Substitutions in a minibinder directed at a bacterial exonuclease domain-containing protein

The target was an exonuclease domain-containing protein from Pseudomonadota, represented by this sequence, which may cover a single domain: MPNNNYSEVIVVDLEATCWNTAEEKAANTSEIIEIGVCVLNVLTGEIRKPAGLIIKPRQSKISPFCQELTSITQAMVDEGMSFEDGLGILRSDYGVGNRMMAGYGNYDKVMLARQCINYGVKPMFGPTYLNISAMATLKLKANKRVGLKSALNRLGLKFEGTPHRGVDDAVQAARMLWEIIK

The starting design was a minibinder of 63 residues: MSEEQLKRYLELREQIIELIDPLETIRSHPPSEQLKAFADKLLDFIYGALNDPDWFLDDDDDD

Structure prediction before any mutation:
């Protein structure tokens, strides 16, 4: 039997409030509005428990640019859970803190930590984080960052699911991680 | 190499360095022999490249 402590990796992908003008960016602070998450079994390649946890931002609103990019509406976030409740689910249902966490790029790690600080919420993430984008760069022998869709395509795979939803991006990042390690 | 190329290269190098901790964790507590061998190989590459700048494909552009 494999060692259960490290046989599963938690793959996350975040969506956050965002703007496409310098004035709006300067006037606002991005807040997480979706925590996409799934579990990859690194022994079998099985991807389980995909979820898109919709988070209600405390101060920012969904701009038209953000809605177009993410497909997340103001109505969706108005019915979303608190950030603390989302972290609670990651801890209790996904084992964040006991399992290794991964994401495509460093943004997800940095944004989770930043929002914990900004909200006065205890960080629950260990120092270890698996940056799938960095692993993909080495696998593909690229000399620059490769986007998730492009990385999958270069391995003969197509991006599956609804683009720009965190849950679908998390599943695709988990697929990429499996292709790198198998 | 331009200043923009140098900045991009250093950023990529930093992201690769950040892989060391999770890969060492896998190597120390491997879920399978296959994953241990993968982590060993990738760590050897990373450590070699960091200790010998000529190992990076982009190091030739710095000269």
């Amino acid at each position: 039997m494999p060692n259960n402590n490290y046989s599963e990796v938690i793959v996350v992908d975040l969506e956050a409030t965002c703007w496409n003008t310098a004035e709006e960016k300067a006037a606002n602070t991005s807040e997480i509005i979706e925590i996409g998450v799934c579990v990859l079994n690194v022994l079998t390649g099985e991807i389980r428990k995909p979820a898109g946890l919709i988070i209600k931002p405390r101060q920012s609103k969904i701009s038209p640019f953000c809605q177009e990019l993410t497909s997340i509406t103001q109505a969706m976030v108005d019915e979303g859970m608190s950030f603390e409740d989302g972290l609670g689910i990651l801890r209790s249902d996904y084992g964040v803190g006991n399992r290794m966490m991964a994401g495509y790029g460093n943004y997800d790690k940095v944004m989770l930590a930043r929002q914990c600080i900004n909200y006065g919420v205890k960080p629950m993430f260990g120092p270890t984080y698996l940056n799938i984008s960095a692993m993909a760069t080495l696998k593909l022998k690229a000399n620059k960052r490769v986007g998730l869709k492009s990385a999958l395509n270069r391995l003969g795979l197509k991006f599956e699911g609804t683009p720009h939803r965190g849950v679908d991006d998390a599943v695709q990042a988990a697929r990429m991680l499996w292709e790198i390690i198998k | 190499m331009s200043e923009e190329q140098l900045k991009r290269y250093l950023e990529l190098r930093e992201q690769i360095i950040e892989l060391i901790d999770p890969l060492e964790t896998i190597r120390s507590h491997p879920p399978s022999e296959q994953l241990k061998a993968f982590a060993d190989k990738l760590l050897d590459f990373i450590y070699g490249a960091l200790n010998d700048p000529d190992w990076f494909l982009d190091d030739d552009d710095d000269d």

The site was largely hydrophobic, with polar margins. Along the binder's first helix, Leu12 lay against target Thr137 and Asn143, Ile16 against Leu138, and Leu19 against Ala134 and Met135, while Glu18 formed a hydrogen bond with target Asn106. Binder Pro22 met target Met100, Tyr129 and Leu130, and binder Thr25, His29 and Pro31 gathered around target Tyr6. From the second helix, Leu35 and Phe38 together covered target Val42, Met135, Ile180 and Ile181, and Leu42, Phe45 and Ile46 converged on target Leu138.

All structures and binding effects described here were computed, not measured. Each design was made from, and compared with, the best one so far, called the parent.

With lysine in place of both Pro22 and Gln34, the binder was predicted to bind far worse. The proline had rested on a nonpolar patch, whereas the glutamine had only grazed target Ile181 and Lys182. The variant could not be placed reliably on the target. Forcing a charge against the patch was a likely cause, although the substitutions were not separated.

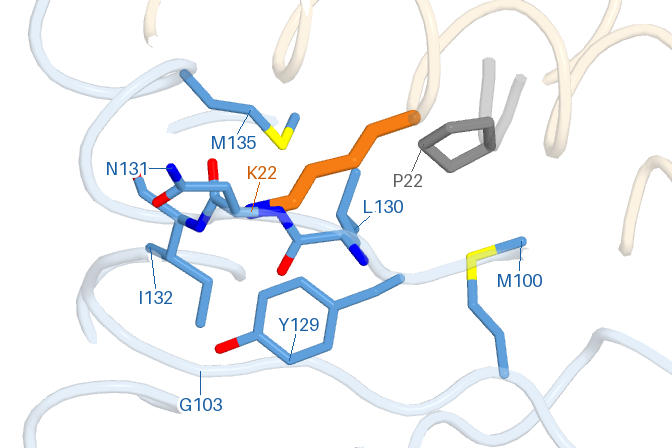
Lysine in place of Pro22, overlaid on the parent's pose near target Met100, Tyr129 and Leu130, with the old side chain gray, the new one orange and target residues blue. In every panel, a dashed line is a polar contact in that particular model; the description keeps to bonds found in a majority of the models.

Aspartate in place of His29, together with isoleucine in place of Leu57, yielded a much looser predicted binder. The loop histidine had leaned on target Tyr6, while Leu57 had no lasting contact. No dependable binding mode emerged. A small carboxylate may be a poor partner for an aromatic ring, but either substitution could have been responsible.

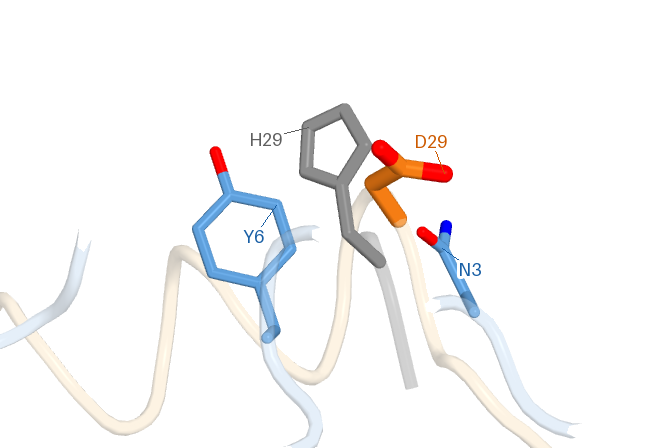
Aspartate in place of His29, overlaid on the parent's pose beside target Asn3 and Tyr6.

With tyrosine in place of Trp55, computed binding came out far weaker than for the parent. This loop tryptophan had made no persistent contact with the target, yet the variant's position became uncertain. The contacts did not explain the result.

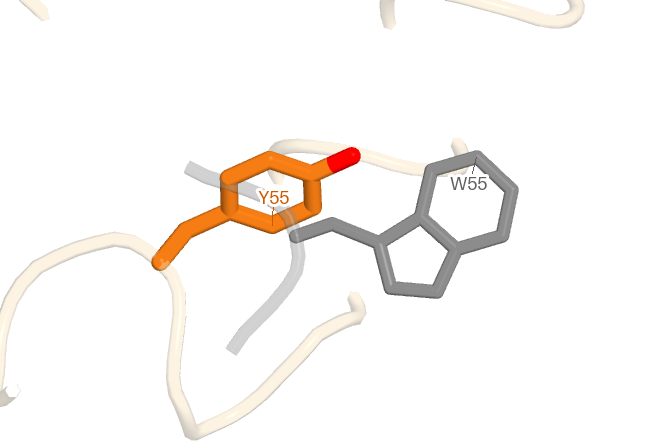
Tyrosine in place of Trp55, overlaid on the parent's pose, with no target residue near enough to draw.

Histidine in place of Leu12 was modelled next, and it appeared to impair binding severely. The leucine had fitted against target Thr137 and Asn143, and no trustworthy complex was obtained without it. A flat, polar ring probably could not reproduce the fit of the aliphatic side chain.

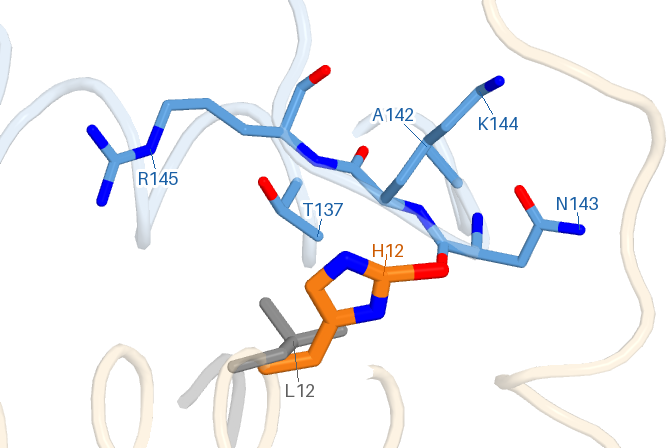
Histidine in place of Leu12, among target Thr137, Asn143, Lys144 and Arg145.

A design with aspartate in place of Glu18 and valine in place of Ile26 was predicted to be a far looser binder. Glu18 had bonded to target Asn106, and Ile26 had brushed target Met100. Both side chains were shortened by a carbon, and aspartate may have fallen short of Asn106, but the variant's placement was too doubtful to show this. The starting design remained the parent.

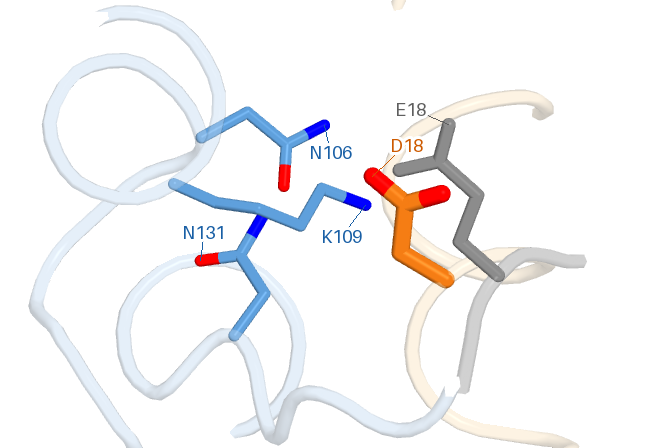
Aspartate in place of Glu18, overlaid on the parent's pose near target Asn106, Lys109 and Asn131.

With aspartate in place of Gln15, the binder was expected to bind far better. The glutamine, on the first helix, had only skimmed target Asn131 and Ala134. The aspartate formed a salt bridge with target Arg145, and binder Leu12 also came to rest against that arginine. The new charge pair plausibly accounted for the gain, perhaps also by holding the arginine beside the leucine. This design became the parent.

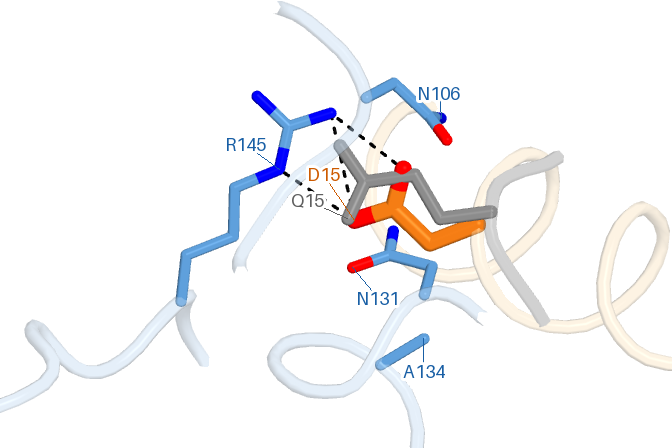
Aspartate in place of Gln15, with target Asn106, Asn131, Ala134 and Arg145.

Arginine in place of Glu18 yielded a far looser binder in the prediction. In the new parent, the glutamate made both a hydrogen bond with target Asn106 and a salt bridge with target Lys109. The variant had no well-defined position, consistent with repulsion between arginine and Lys109. Taken with the earlier aspartate design, this suggested that both charge and reach mattered here.

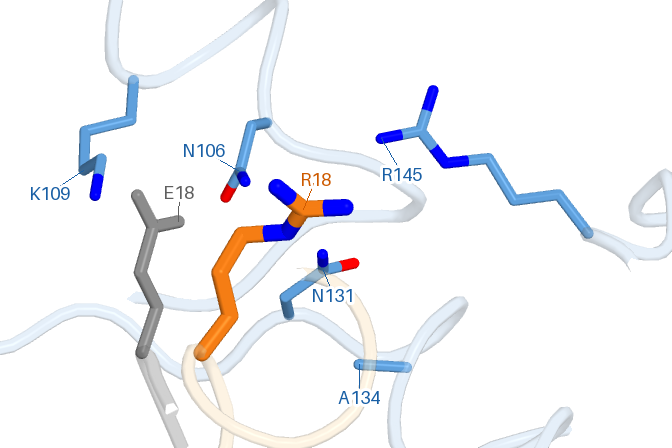
Arginine in place of Glu18, overlaid on the parent's pose near target Asn106, Lys109 and Arg145.

With lysine in place of His29 and alanine in place of Ile46, predicted binding came out weaker. The lysine kept the contact with target Tyr6. Ile46 had no consistent contact in this parent, and the alanine only just reached target Leu138. Elsewhere, binder Pro22 lost target Met100 and binder Pro31 lost target Val42. Those losses may have outweighed a new salt bridge from binder Glu11 to Arg145 and new contact between binder Ile26 and Met100.

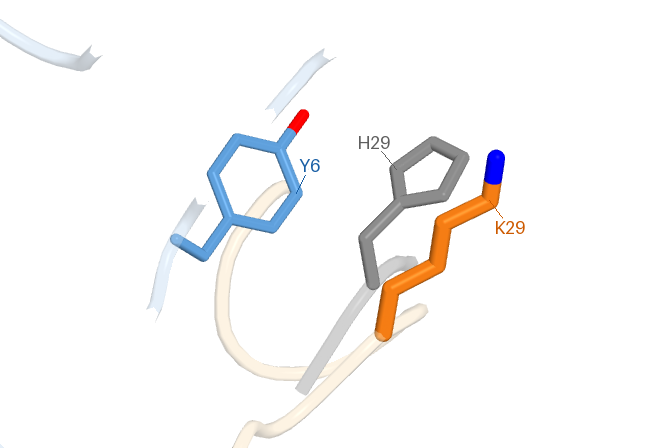
Lysine in place of His29, beside target Tyr6.

When leucine in place of Asp21 and tryptophan in place of Leu35 were modelled, they appeared to impair binding. Leu21 settled against target Thr128, which the aspartate had scarcely reached, and Trp35 retained target Val42 and Ile181. Although other contacts formed, binder Pro31 lost Val42. The bulky indole may have crowded that corner, but its effect was not isolated.

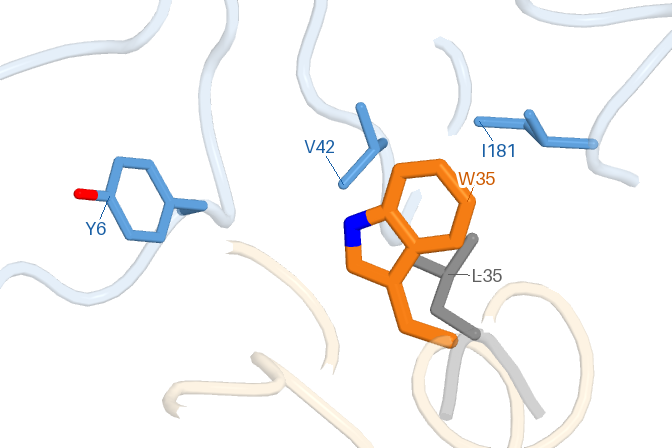
Tryptophan in place of Leu35, with target Tyr6, Val42 and Ile181.

The design carrying phenylalanine in place of Ser32 was computed to be a much looser binder. The serine had lightly touched target Leu43, whereas the ring lay against target Tyr6 and Ser7. The neighbouring binder Pro31 lost its hold on target Ser7, Val42 and Leu43, so the new contact seemingly came at the expense of the loop's existing fit.

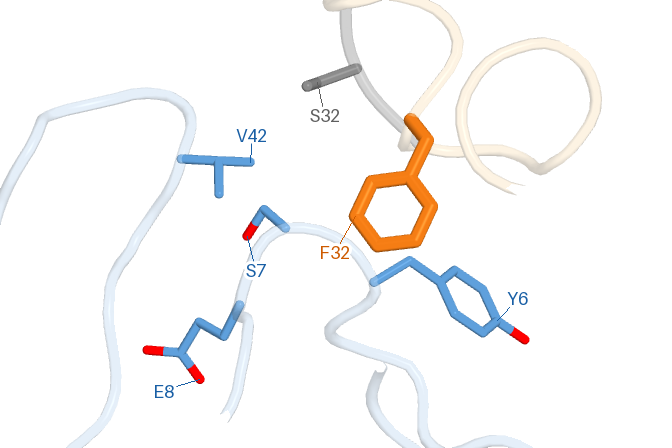
Phenylalanine in place of Ser32, near target Tyr6, Ser7 and Val42, with the parent overlaid on the new pose.

With phenylalanine in place of Leu19 and proline in place of Phe38, the binder was predicted to bind far worse. Both original residues had covered target Met135, with Phe38 extending to target Ile180 and Ile181. No reliable arrangement was found for the variant. Proline lacks the backbone amide hydrogen that a helix uses and may have disrupted the second helix, while the larger residue at position 19 may also have fitted poorly.

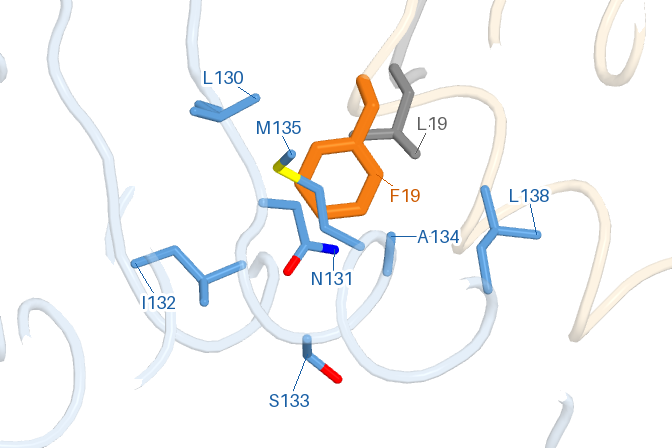
Phenylalanine in place of Leu19, overlaid on the parent's pose near target Ala134, Met135 and Leu138.

Leucine in place of Pro22, combined with methionine in place of Gln34, yielded a far looser modelled binder. Leu22 met target Thr128 and Leu130 but gave up Met100 and Tyr129, while Met34 engaged target Tyr6, Ser7 and Leu43. The binder shifted, and its Thr25 came away from Tyr6 and Met100. The added hydrophobic bulk seemed to have drawn it out of its earlier register.

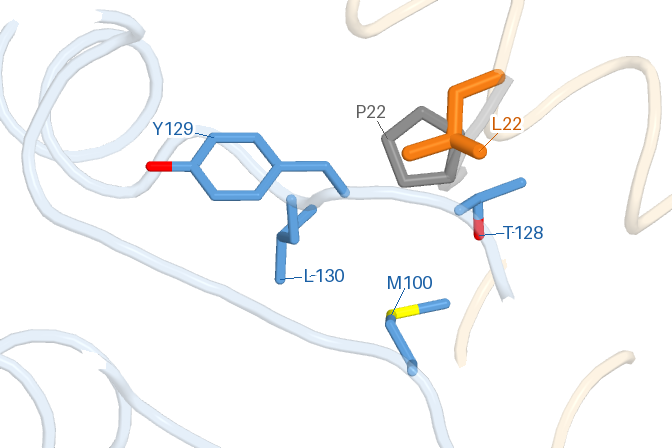
Leucine in place of Pro22, with target Met100, Thr128, Tyr129 and Leu130.

With glutamine in place of Leu35, predicted binding came out much weaker. The leucine had covered target Val42 and Ile181, but the glutamine held no stable contact and the binder moved. A polar amide presumably had little to gain from these aliphatic side chains.

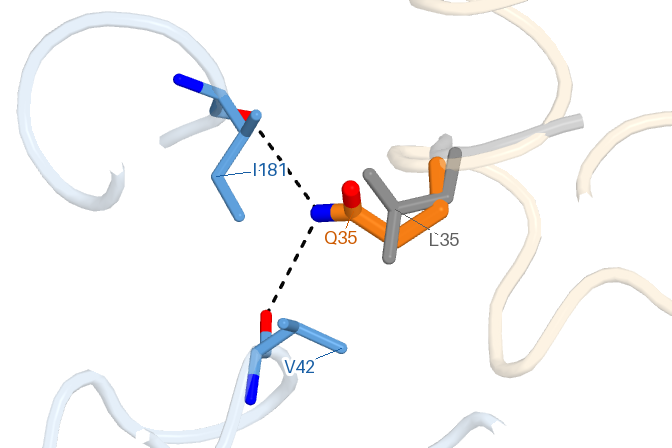
Glutamine in place of Leu35, with target Val42 and Ile181.

Leucine in place of Arg8, when modelled, appeared to impair binding. The arginine had lain along target Lys144. The leucine touched both that lysine and target Asn143, but the binder adopted a different pose. The local contacts alone did not account for the decline.

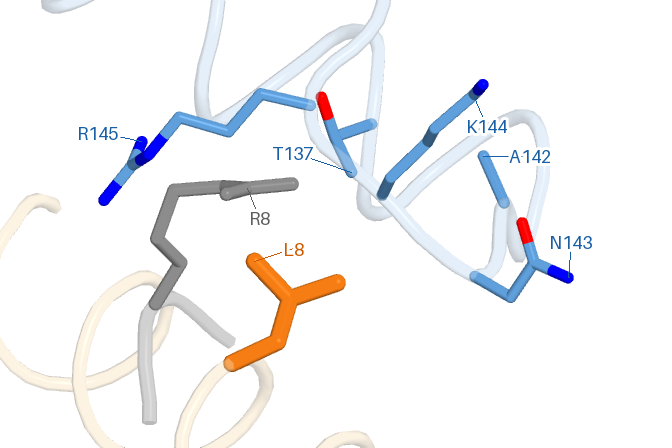
Leucine in place of Arg8, near target Asn143 and Lys144, with the parent overlaid on the new pose.

A design with isoleucine in place of Leu12 and phenylalanine in place of Leu35 was predicted to be a far looser binder. Ile12 kept target Thr137 and Lys144 but lost Asn143 and Arg145, and Phe35 kept target Val42 but lost Ile181. Both positions remained hydrophobic, which pointed to shape as the difficulty, without showing which substitution cost more.

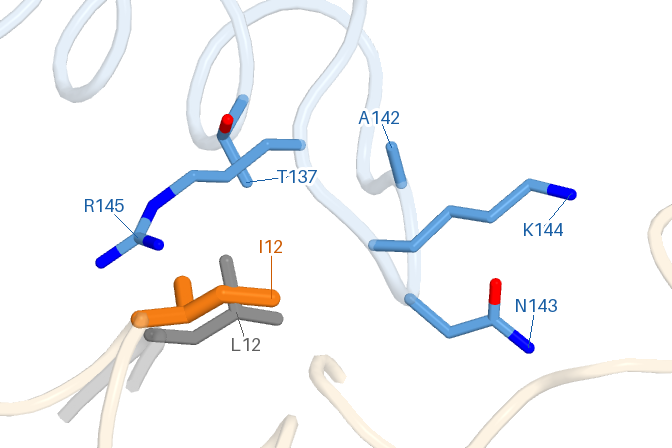
Isoleucine in place of Leu12, among target Thr137, Asn143, Lys144 and Arg145.

With lysine in place of Tyr9 and valine in place of Ile16, the binder was expected to bind better. Neither residue at position 9 made sustained contact, and the smaller valine still lay against target Leu138. Binder Glu11 gained contact with target Arg145, possibly through a small adjustment of the first helix. Neither substitution could be credited alone, and both were carried into the new parent.

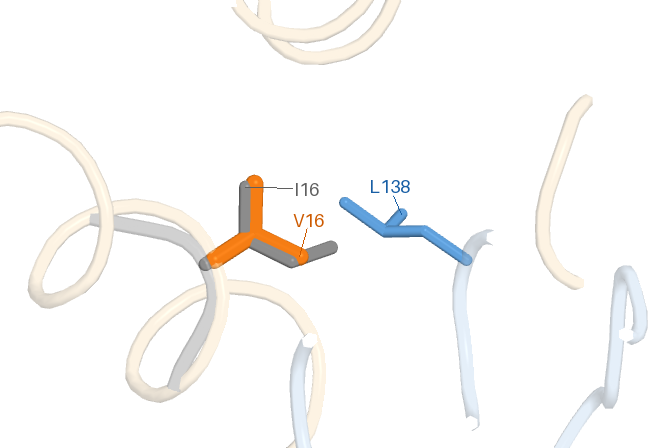
Valine in place of Ile16, beside target Leu138.

Alanine in place of Ile46 yielded a looser predicted binder. In this parent the isoleucine rested on target Leu138, and the alanine did not maintain that contact. Lost hydrophobic cover was a plausible cause, although the earlier design containing Ala46 had also declined when there was no such contact to lose. The substitution was not retained.

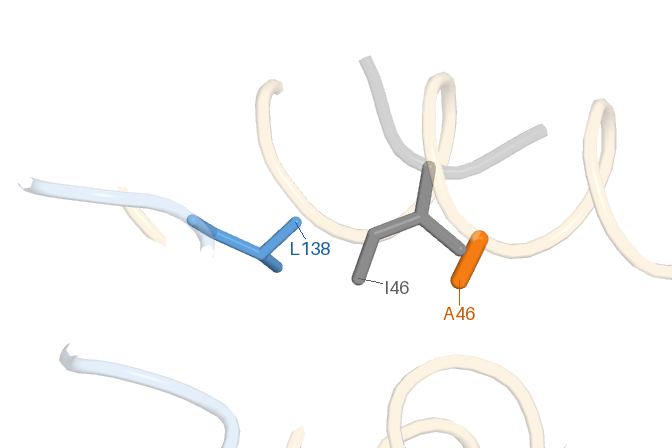
Alanine in place of Ile46, beside target Leu138.

The best design overall carried lysine in place of Tyr9, aspartate in place of Gln15 and valine in place of Ile16. Its interface was modelled with confidence, and it was predicted to bind far better than the starting design.

Its sequence was: MSEEQLKRKLELREDVIELIDPLETIRSHPPSEQLKAFADKLLDFIYGALNDPDWFLDDDDDD

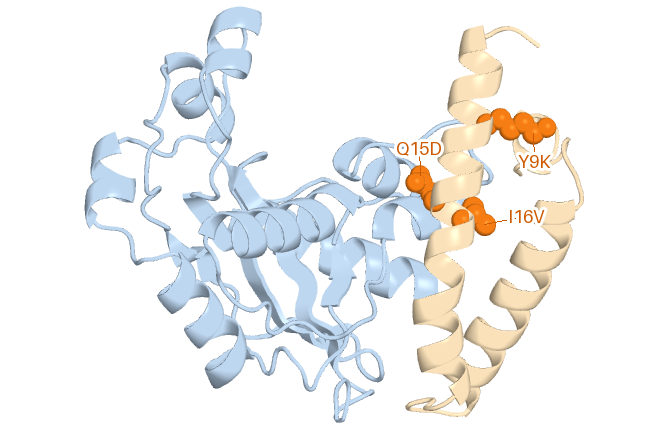
The whole final complex, with the target pale blue, the binder pale orange, and the side chains of Lys9, Asp15 and Val16 as orange spheres.

Overall, the predictions favoured a closely fitted hydrophobic face bordered by acidic side chains. The clearest gain came from binder Asp15 paired with target Arg145, with Leu12 alongside, while position 18 was best served by glutamate reaching target Asn106. The nonpolar interface was carried by binder Leu19 and Phe38 around target Met135, Pro22 on target Met100, Tyr129 and Leu130, and Leu35 on target Val42 and Ile181. Binder Val16, Leu42 and Ile46 supplied aliphatic cover for target Leu138, and binder Thr25, His29 and Pro31 enclosed target Tyr6.

The predictions disfavoured a positive charge at binder position 18, polar replacements for Leu12 or Leu35, a bulky ring at position 32 and truncation of Ile46. They also favoured keeping Arg8 and Trp55, for reasons the contacts left unclear. Paired substitutions argued, less directly, against replacing Pro22, placing aromatic rings at position 35 or introducing proline into the second helix. New hydrophobic contacts did not improve predicted binding when established ones were displaced.